Substitutions in an antibody against a Leptospira iron-sulfur protein

The target is the high-potential iron-sulfur protein from Leptospira: MGFITKLVAEKKTSAPLPDGLHPVSESDPTAKALGFHQDAKQTDFNLYPERKEPGSKNQFCIHCAQFTKIDENWGKCNIISSGLVSTKGWCSAWSQRT

The starting antibody Fv, with heavy (HC) and light (LC) chains each numbered sequentially, is: VH: QVQLQESGPGLVKPSETLSLTCTVSGYSISIGRHWNWIRQPFGKGLEWMGYILLDILQNFNPSLKNRVTISRDTSKNQFSLKLSSVTAADTAVYYCARSYSSGVMAYWGQGTTVTVSS VL: DIQMTQSPSSLSASVGDRVTITCRASQDIRDALNWYQQKPGKAPKLLIYYAEYLRSGVPSRFSGSGSGTDYTFTISSLQPEDIATYFCQQGLNYPTTFGGGTKLEIK

Backbone model:
């Protein structure tokens, strides 16, 4: 087994993470129940067809009332708290930051 | 096709607890959606009472002063309303509804009338 | 709470007329405004969401517009089946709140 092949297969890069912090796994039970994806474009549109409509164009974690920003790519969510959420993510509990 | 249907007693005595159930068909309530109760006194406007989202988030109209409980029974694909300490002012048509994440009430039950009277 | 002021409270018009209903919010609701039709004895039915987007299956004679605090619902050519009460609703903040309704009748 080539270690180079294993590194390429196992290392699927995402936006740089703050040191010592981990992204929410999309297999997390709360994340799954809320249809959460780190990239809102990966939303299951059979379950959440409204995500494709123009009225949802600003619905991302960075604009959510539950979101606290850490950097340009990551933040914490009061609801899905097992790790970091991407600023470009979405879930069905999204609510407008006031 | 998603369908919602309210059920429960049509007559409730003052000071007692109003209890209603919404049966959902064509859609699992285990999917993370906002499950709402809305009421309408006869000939009057609509009042949002609250929602439940999974067992994670609940939100209630402050005008109802902690009298509202909303719960789910996933084994029966149902969610329920309890309104405590009712008076004649609680006489209304009660609707269950599923909303989009932004409060857009896209699916409604047929409504059930509850009269509060001695 | 965001107050929704809807006017007029009642309206009579003839088939073919252009009908306009207005809704004013007590603060900016950033287009988070929905319109519902309620026929007598029936549940409300969503027609328009986010101020201007027609729900699939809603006839094109219905439209919505507005921004900020002031929103308008229009029926371009009134039909007999449009007899109903119409409600606006703001979806920006909880508690979500409805306008008082406009009862529309045909002359």
């Amino acid at each position: 087994m080539g270690f180079i092949t294993k590194l390429v297969a196992e290392k699927k890069t995402s936006a740089p993470l703050p040191d010592g912090l981990h992204p929410v796994s999309e297999s997390d039970p709360t994340a799954k129940a809320l249809g959460f994806h780190q990239d809102a474009k990966q939303t299951d549109f059979n379950l959440y067809p409204e995500r494709k409509e123009p009225g949802s164009k600003n619905q991302f974690c960075i604009h959510c009332a539950q979101f606290t920003k850490i950097d340009e790519n990551w933040g914490k969510c009061n609801i899905i708290s097992s790790g970091l959420v991407s600023t470009k993510g979405w879930c069905s509990a999204w609510s407008q930051r006031t | 096709q998603v369908q919602l249907q309210e059920s429960g007693p049509g007559l409730v005595k003052p000071s007692e607890t109003l209890s209603l159930t919404c049966t959902v068909s064509g859609y699992s309530i285990s999917i993370g959606r906002h499950w709402n109760w809305i009421r309408q006194p006869f000939g009057k406007g609509l009042e949002w009472m609250g929602y439940i989202l999974l067992d994670i988030l609940q939100n209630f109209n402050p005008s109802l002063k902690n009298r509202v409980t909303i719960s789910r029974d996933t084994s029966k694909n149902q969610f329920s309303l309890k309104l405590s300490s009712v008076t004649a002012a609680d006489t209304a048509v009660y609707y269950c509804a599923r909303s989009y994440s932004s409060g857009v009430m896209a699916y409604w039950g047929q409504g059930t009338t509850v009269t509060v009277s001695s | 709470d965001i107050q929704m002021t809807q006017s007029p409270s009642s309206l009579s018009a003839s088939v073919g007329d252009r009908v306009t209903i207005t809704c004013r919010a007590s603060q900016d609701i950033r287009d988070a405004l929905n319109w519902y039709q309620q026929k007598p004895g029936k549940a409300p039915k969503l027609l328009i969401y986010y101020a201007e987007y027609l729900r699939s299956g809603v006839p094109s004679r219905f439209s919505g517009s507005g921004s900020g605090t002031d929103y308008t619902f229009t029926i371009s050519s009134l039909q007999p089946e449009d007899i109903a009460t119409y409600f606006c609703q703001q979806g920006l903040n909880y508690p979500t709140t409805f306008g008082g309704g406009t009862k529309l009748e045909i002359k």

Every structure and every effect on binding described here is computed, not measured.

Round 1 changes HC arginine 33 to leucine and LC tyrosine 53 to lysine. The arginine hydrogen-bonds to the target's Leu47 backbone, lies against Tyr48 and forms a salt bridge with Glu50; the tyrosine covers target Pro54 and Gly55. Were the binder to take on both, the predicted result would be a large loss of binding, so the start remains the working design. No reliable complex emerges, and neither substitution can be blamed alone.

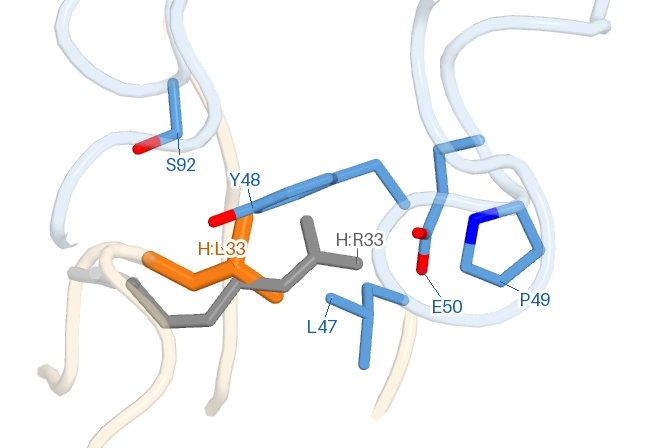
HC arginine 33 to leucine near target Leu47, Tyr48 and Glu50, with the old side chain gray, the new orange and the target blue. Each close-up shows one of several predicted models, with close polar atoms joined by dashes; the text follows the consensus of the predictions, so the two can differ.

Round 2 changes HC arginine 33 to methionine, leucine 54 to alanine and isoleucine 56 to tyrosine. The leucine rests on target Ala33 and Leu34, while the isoleucine grazes Thr30 and Ile79. Together, these give a weaker predicted affinity and are dropped. Methionine keeps only the target Tyr48 contact, and the other two make no lasting contact. HC Arg98 takes over the salt bridge and new hydrogen bonds form, so the loss may reflect missing leucine packing.

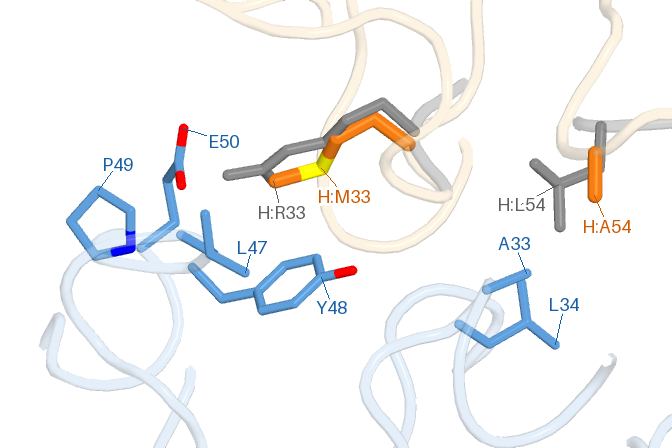
HC arginine 33 to methionine and leucine 54 to alanine, near target Ala33, Leu34 and Tyr48.

Round 3 changes HC isoleucine 56 to methionine and LC arginine 30, which hydrogen-bonds to the target's Arg97 backbone, to leucine. Modelled binding is essentially unaffected, and the working design stands. Methionine finds no steady partner and leucine only brushes target Gln96 and Arg97, suggesting that the hydrogen bond contributes little.

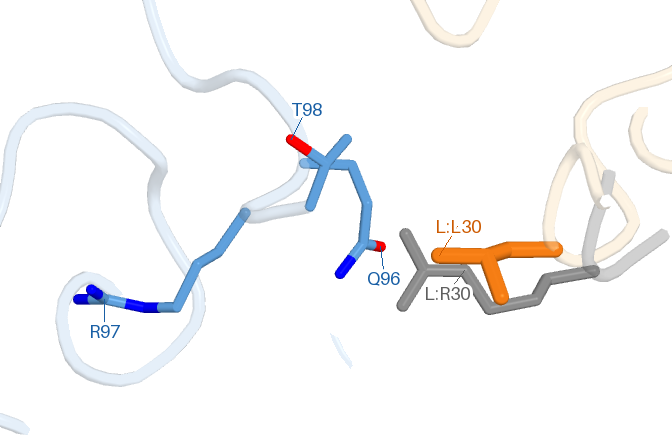
LC arginine 30 to leucine, near target Gln96 and Arg97.

Round 4 changes HC leucine 53 to tyrosine and leucine 54 to phenylalanine. Between them, the leucines cover target Ala33, Leu34 and Ala93. The variant shows greatly reduced predicted binding and is discarded. It cannot be placed reliably on the target; perhaps rigid rings are too bulky for this patch.

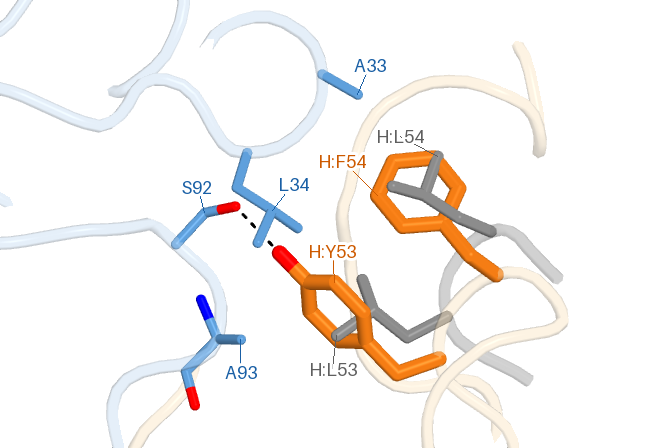
HC leucine 53 to tyrosine and leucine 54 to phenylalanine, near target Ala33, Leu34 and Ala93.

Round 5 changes HC serine 102, which has no stable target contact, to glycine. Computed binding is roughly preserved, and the serine stays. Glycine merely skims target Trp94, so the serine hydroxyl seems to matter little.

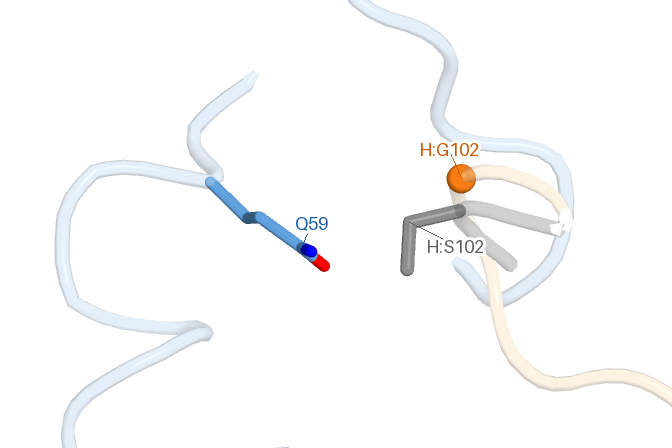
HC serine 102 to glycine, near target Gln59.

Round 6 changes HC leucine 53 to phenylalanine, HC serine 102 to alanine and LC tyrosine 53 to lysine. The leucine touches target Leu34 and Ala93, and the tyrosine Pro54 and Gly55. In silico, affinity falls far below that of the working design, which is retained. There is no trustworthy structure to inspect, but an aromatic at HC 53 and lysine at LC 53 have now each appeared twice in large losses, making both suspect.

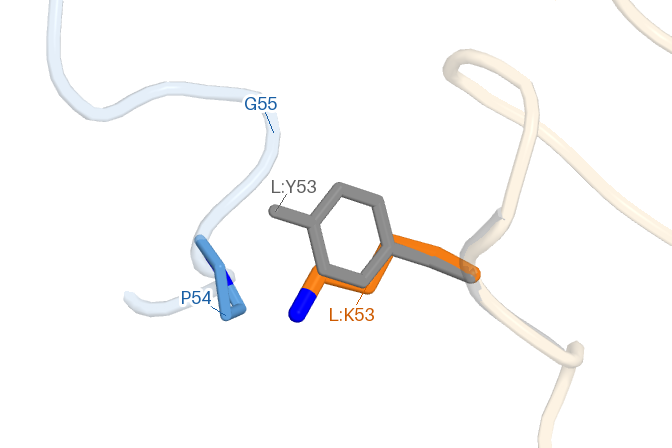
LC tyrosine 53 to lysine, laid onto the earlier design's pose near target Pro54 and Gly55.

Round 7 changes HC isoleucine 31 to phenylalanine and arginine 33 to valine. Both original residues touch target Leu47 and Tyr48. Were the binder to adopt the pair, little change in binding would be expected, and neither is kept. Phenylalanine meets Leu47 and valine meets Tyr48, while HC Tyr27 and Arg98 supply the lost hydrogen bond and salt bridge. Neighbors can apparently stand in for HC Arg33.

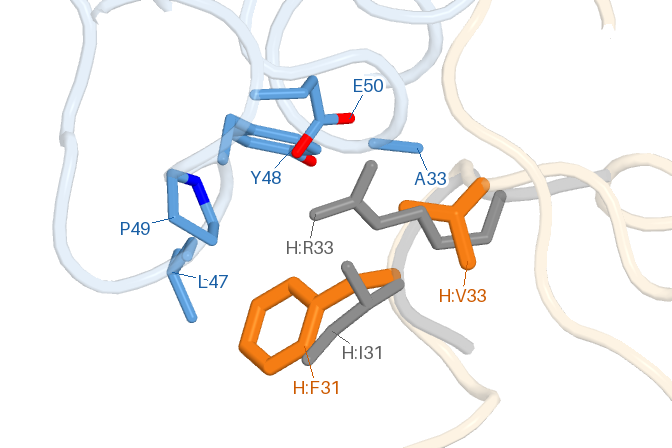
HC isoleucine 31 to phenylalanine and arginine 33 to valine, near target Leu47, Tyr48 and Glu50.

Round 8 changes LC tyrosine 49 to leucine. This framework tyrosine lies against target Glu53 and hydrogen-bonds to it. Introduced alone, the substitution compromises predicted affinity and is dropped. Leucine scarcely reaches Glu53, and LC contacts with target Gly55 and Arg97 lapse, although the HC gains others. The carboxylate probably prefers a polar partner.

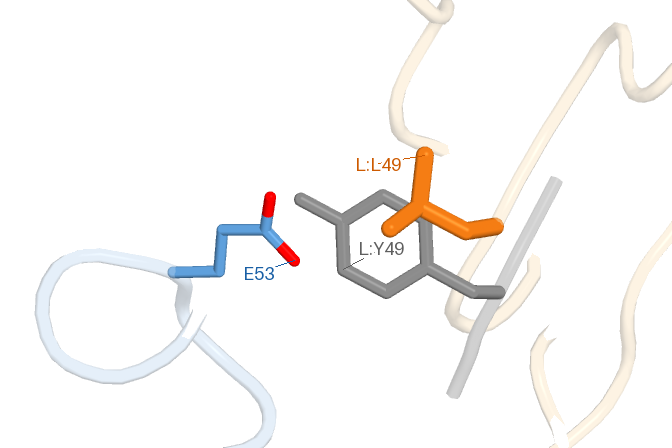
LC tyrosine 49 to leucine, near target Glu53.

Round 9 changes HC isoleucine 31 to leucine, HC histidine 34, which rests on target Ala93, to arginine, and LC tyrosine 49 to glutamine. Under these substitutions, modelled binding is about the same, and none is carried forward. Arginine hydrogen-bonds to the backbone of target Ser92, Ala93 and Trp94, and glutamine keeps the Glu53 bond. However, leucine leaves target Leu47 and Tyr48, and the LC contacts with Gly55 and Arg97 lapse again. Gains and losses may cancel.

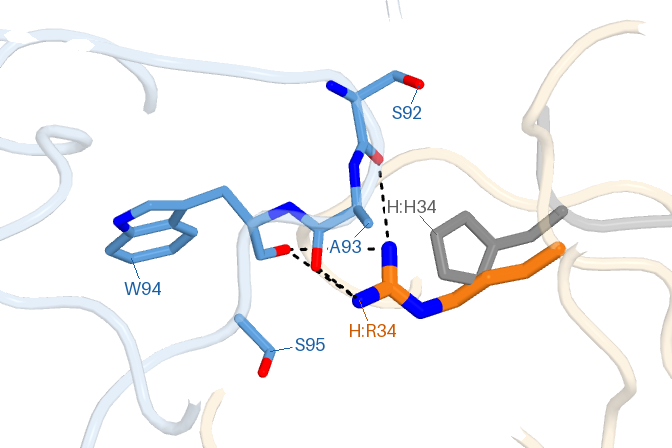
HC histidine 34 to arginine, near target Ser92, Ala93 and Trp94.

Round 10 changes HC tyrosine 100 to glutamate, LC tyrosine 49 to arginine and LC tyrosine 53 to phenylalanine. These tyrosines contact target Glu50, Glu53 and the Pro54–Gly55 pair, respectively. Predicted binding is improved, and all three substitutions enter the working design. Arginine forms a salt bridge with Glu53, and phenylalanine keeps a ring against Pro54. The charge pairing plausibly helps, though it is not tested alone. The new glutamate sits near the like-charged Glu50, so it may simply be tolerated.

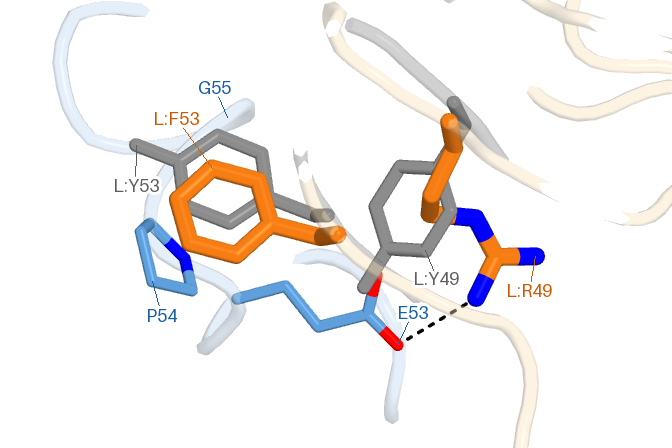
LC tyrosine 49 to arginine and tyrosine 53 to phenylalanine, near target Glu53, Pro54 and Gly55.

Round 11 changes HC glycine 32 to isoleucine and serine 102 to aspartate. The glycine backbone hydrogen-bonds to target Tyr48 and Ser92, and the serine now grazes target Gln59. The variant shows sharply reduced computed binding and is set aside. No dependable complex results; a branched side chain may crowd the close backbone approach, or the added charge may be unwelcome.

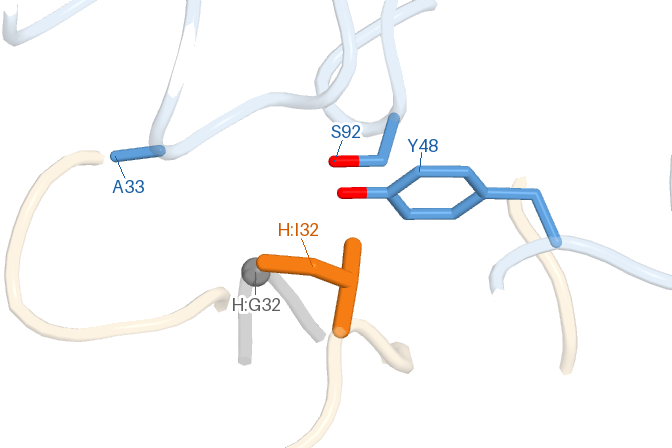
HC glycine 32 to isoleucine, near target Ala33, Tyr48 and Ser92.

Round 12 changes HC leucine 54, seated on target Ala33 and Leu34, to asparagine. In silico, affinity declines steeply, so leucine stays. The bound arrangement is uncertain, but this position alone is responsible. Asparagine is similar in size yet polar, suggesting that this helical patch needs a hydrophobic partner.

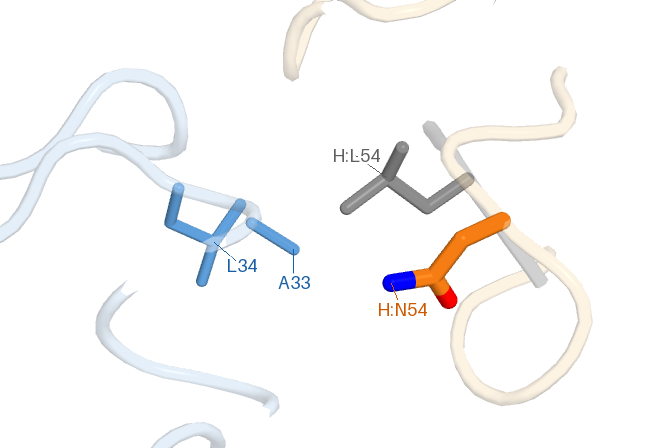
HC leucine 54 to asparagine, near target Ala33 and Leu34.

Round 13 changes HC serine 101 to threonine. The serine hydrogen-bonds to target Gln59 and touches Trp94. The predicted result is an improvement in binding, and threonine joins the working design. It keeps both contacts and adds target Ser92, while LC Phe53 reaches target Gly55. The extra methyl group probably fills space without sacrificing the hydroxyl's bond.

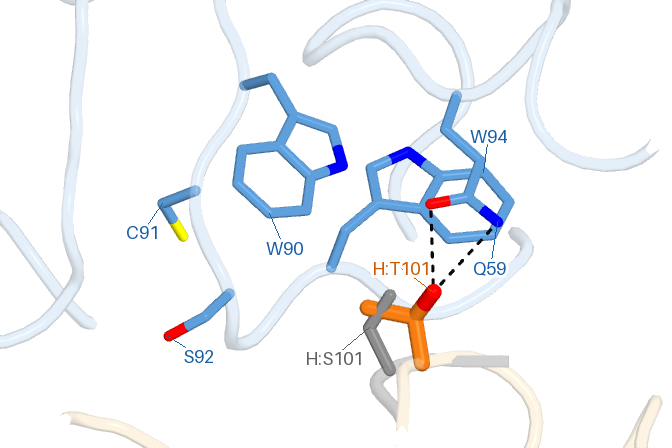
HC serine 101 to threonine, near target Gln59, Ser92 and Trp94.

Round 14 changes HC tyrosine 27 to leucine and LC tyrosine 50 to glycine. The first tyrosine brushes target Leu47; the second covers target Gly55 and hydrogen-bonds to Gln59. Introduced together, they give a lower modelled affinity and are dropped. Neither replacement holds a target contact. Removing the more engaged LC ring is the likelier cost.

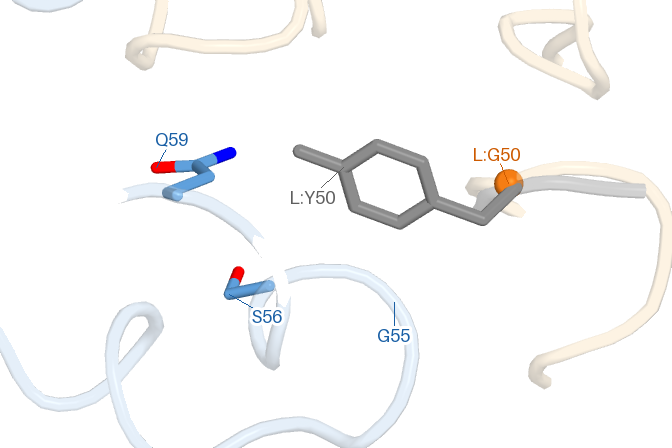
LC tyrosine 50 to glycine, near target Gly55 and Gln59.

Round 15 changes HC leucine 54 to asparagine, LC tyrosine 50 to asparagine and LC asparagine 93, which skims target Thr98, to glycine. Under these substitutions, predicted binding is far worse, and the working design stands. HC Asn54 and LC Gly93 lack steady contacts, and LC Asn50 only grazes target Gly55. Given round 12, losing the leucine could be explanation enough.

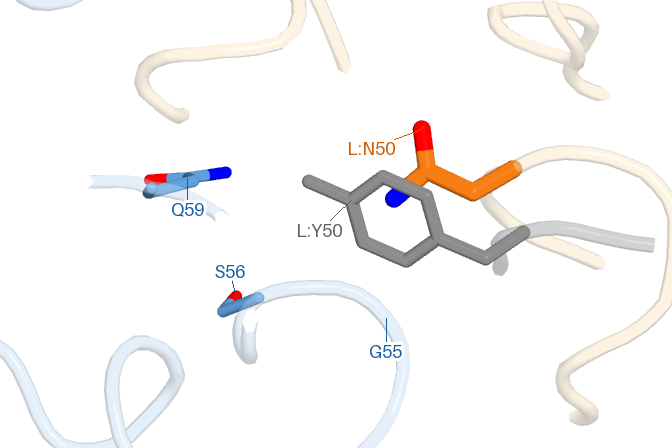
LC tyrosine 50 to asparagine, near target Gly55 and Gln59.

Round 16 changes HC glycine 32 to alanine and serine 99 to glycine. The glycine backbone hydrogen-bonds to target Ala33, Tyr48 and Ser92; the serine has no stable target contact. The variant shows improved predicted binding, and both substitutions are kept. Alanine retains only the Tyr48 bond but settles against target Leu34, which HC Leu53 releases. HC Ile31 regains target Leu47, HC Thr101 loses target Ser92, and HC Gly99 stays clear. A methyl group may fit where isoleucine's bulk cannot, although the new glycine could also help by relaxing its loop.

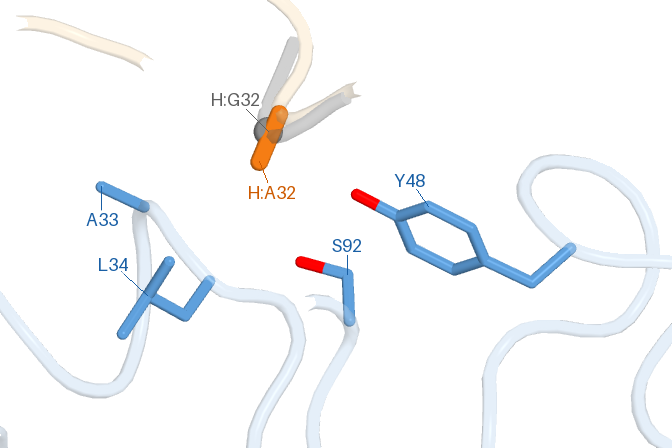
HC glycine 32 to alanine, near target Ala33, Leu34, Tyr48 and Ser92.

The best design, predicted to bind far better than the start, carries HC Ala32, Gly99, Glu100 and Thr101 with LC Arg49 and Phe53: VH: QVQLQESGPGLVKPSETLSLTCTVSGYSISIARHWNWIRQPFGKGLEWMGYILLDILQNFNPSLKNRVTISRDTSKNQFSLKLSSVTAADTAVYYCARGETSGVMAYWGQGTTVTVSS VL: DIQMTQSPSSLSASVGDRVTITCRASQDIRDALNWYQQKPGKAPKLLIRYAEFLRSGVPSRFSGSGSGTDYTFTISSLQPEDIATYFCQQGLNYPTTFGGGTKLEIK

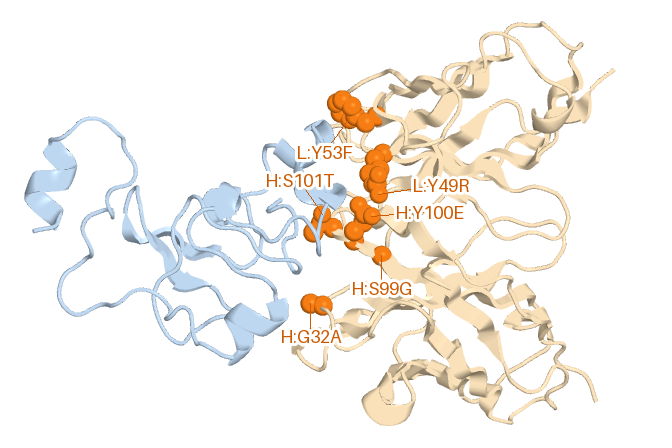
The final complex, with the target pale blue, the binder pale orange and side chains that differ from the start as orange spheres.

The predictions favor aliphatic side chains at HC 53, 54 and 57, covering target Ala33, Leu34, Ile79 and Ala93, with the clearest evidence for HC Leu54. They favor a small residue at HC 32 and threonine at HC 101, against target Gln59 and Trp94. HC 31 and 33 cover target Leu47 and Tyr48 with some latitude, while an arginine at HC 33 or 98 pairs with target Glu50. Rings appear to suit LC 50 and 53, over target Pro54 and Gly55. LC 49 seems to prefer a polar or positive residue near target Glu53, although that salt bridge is not among the final model's contacts.

The predictions disfavor asparagine at HC 54 and leucine at LC 49. Less certainly, because these came in combinations, they argue against aromatics at HC 53 and 54, bulk at HC 32, lysine at LC 53 and removing the ring at LC 50.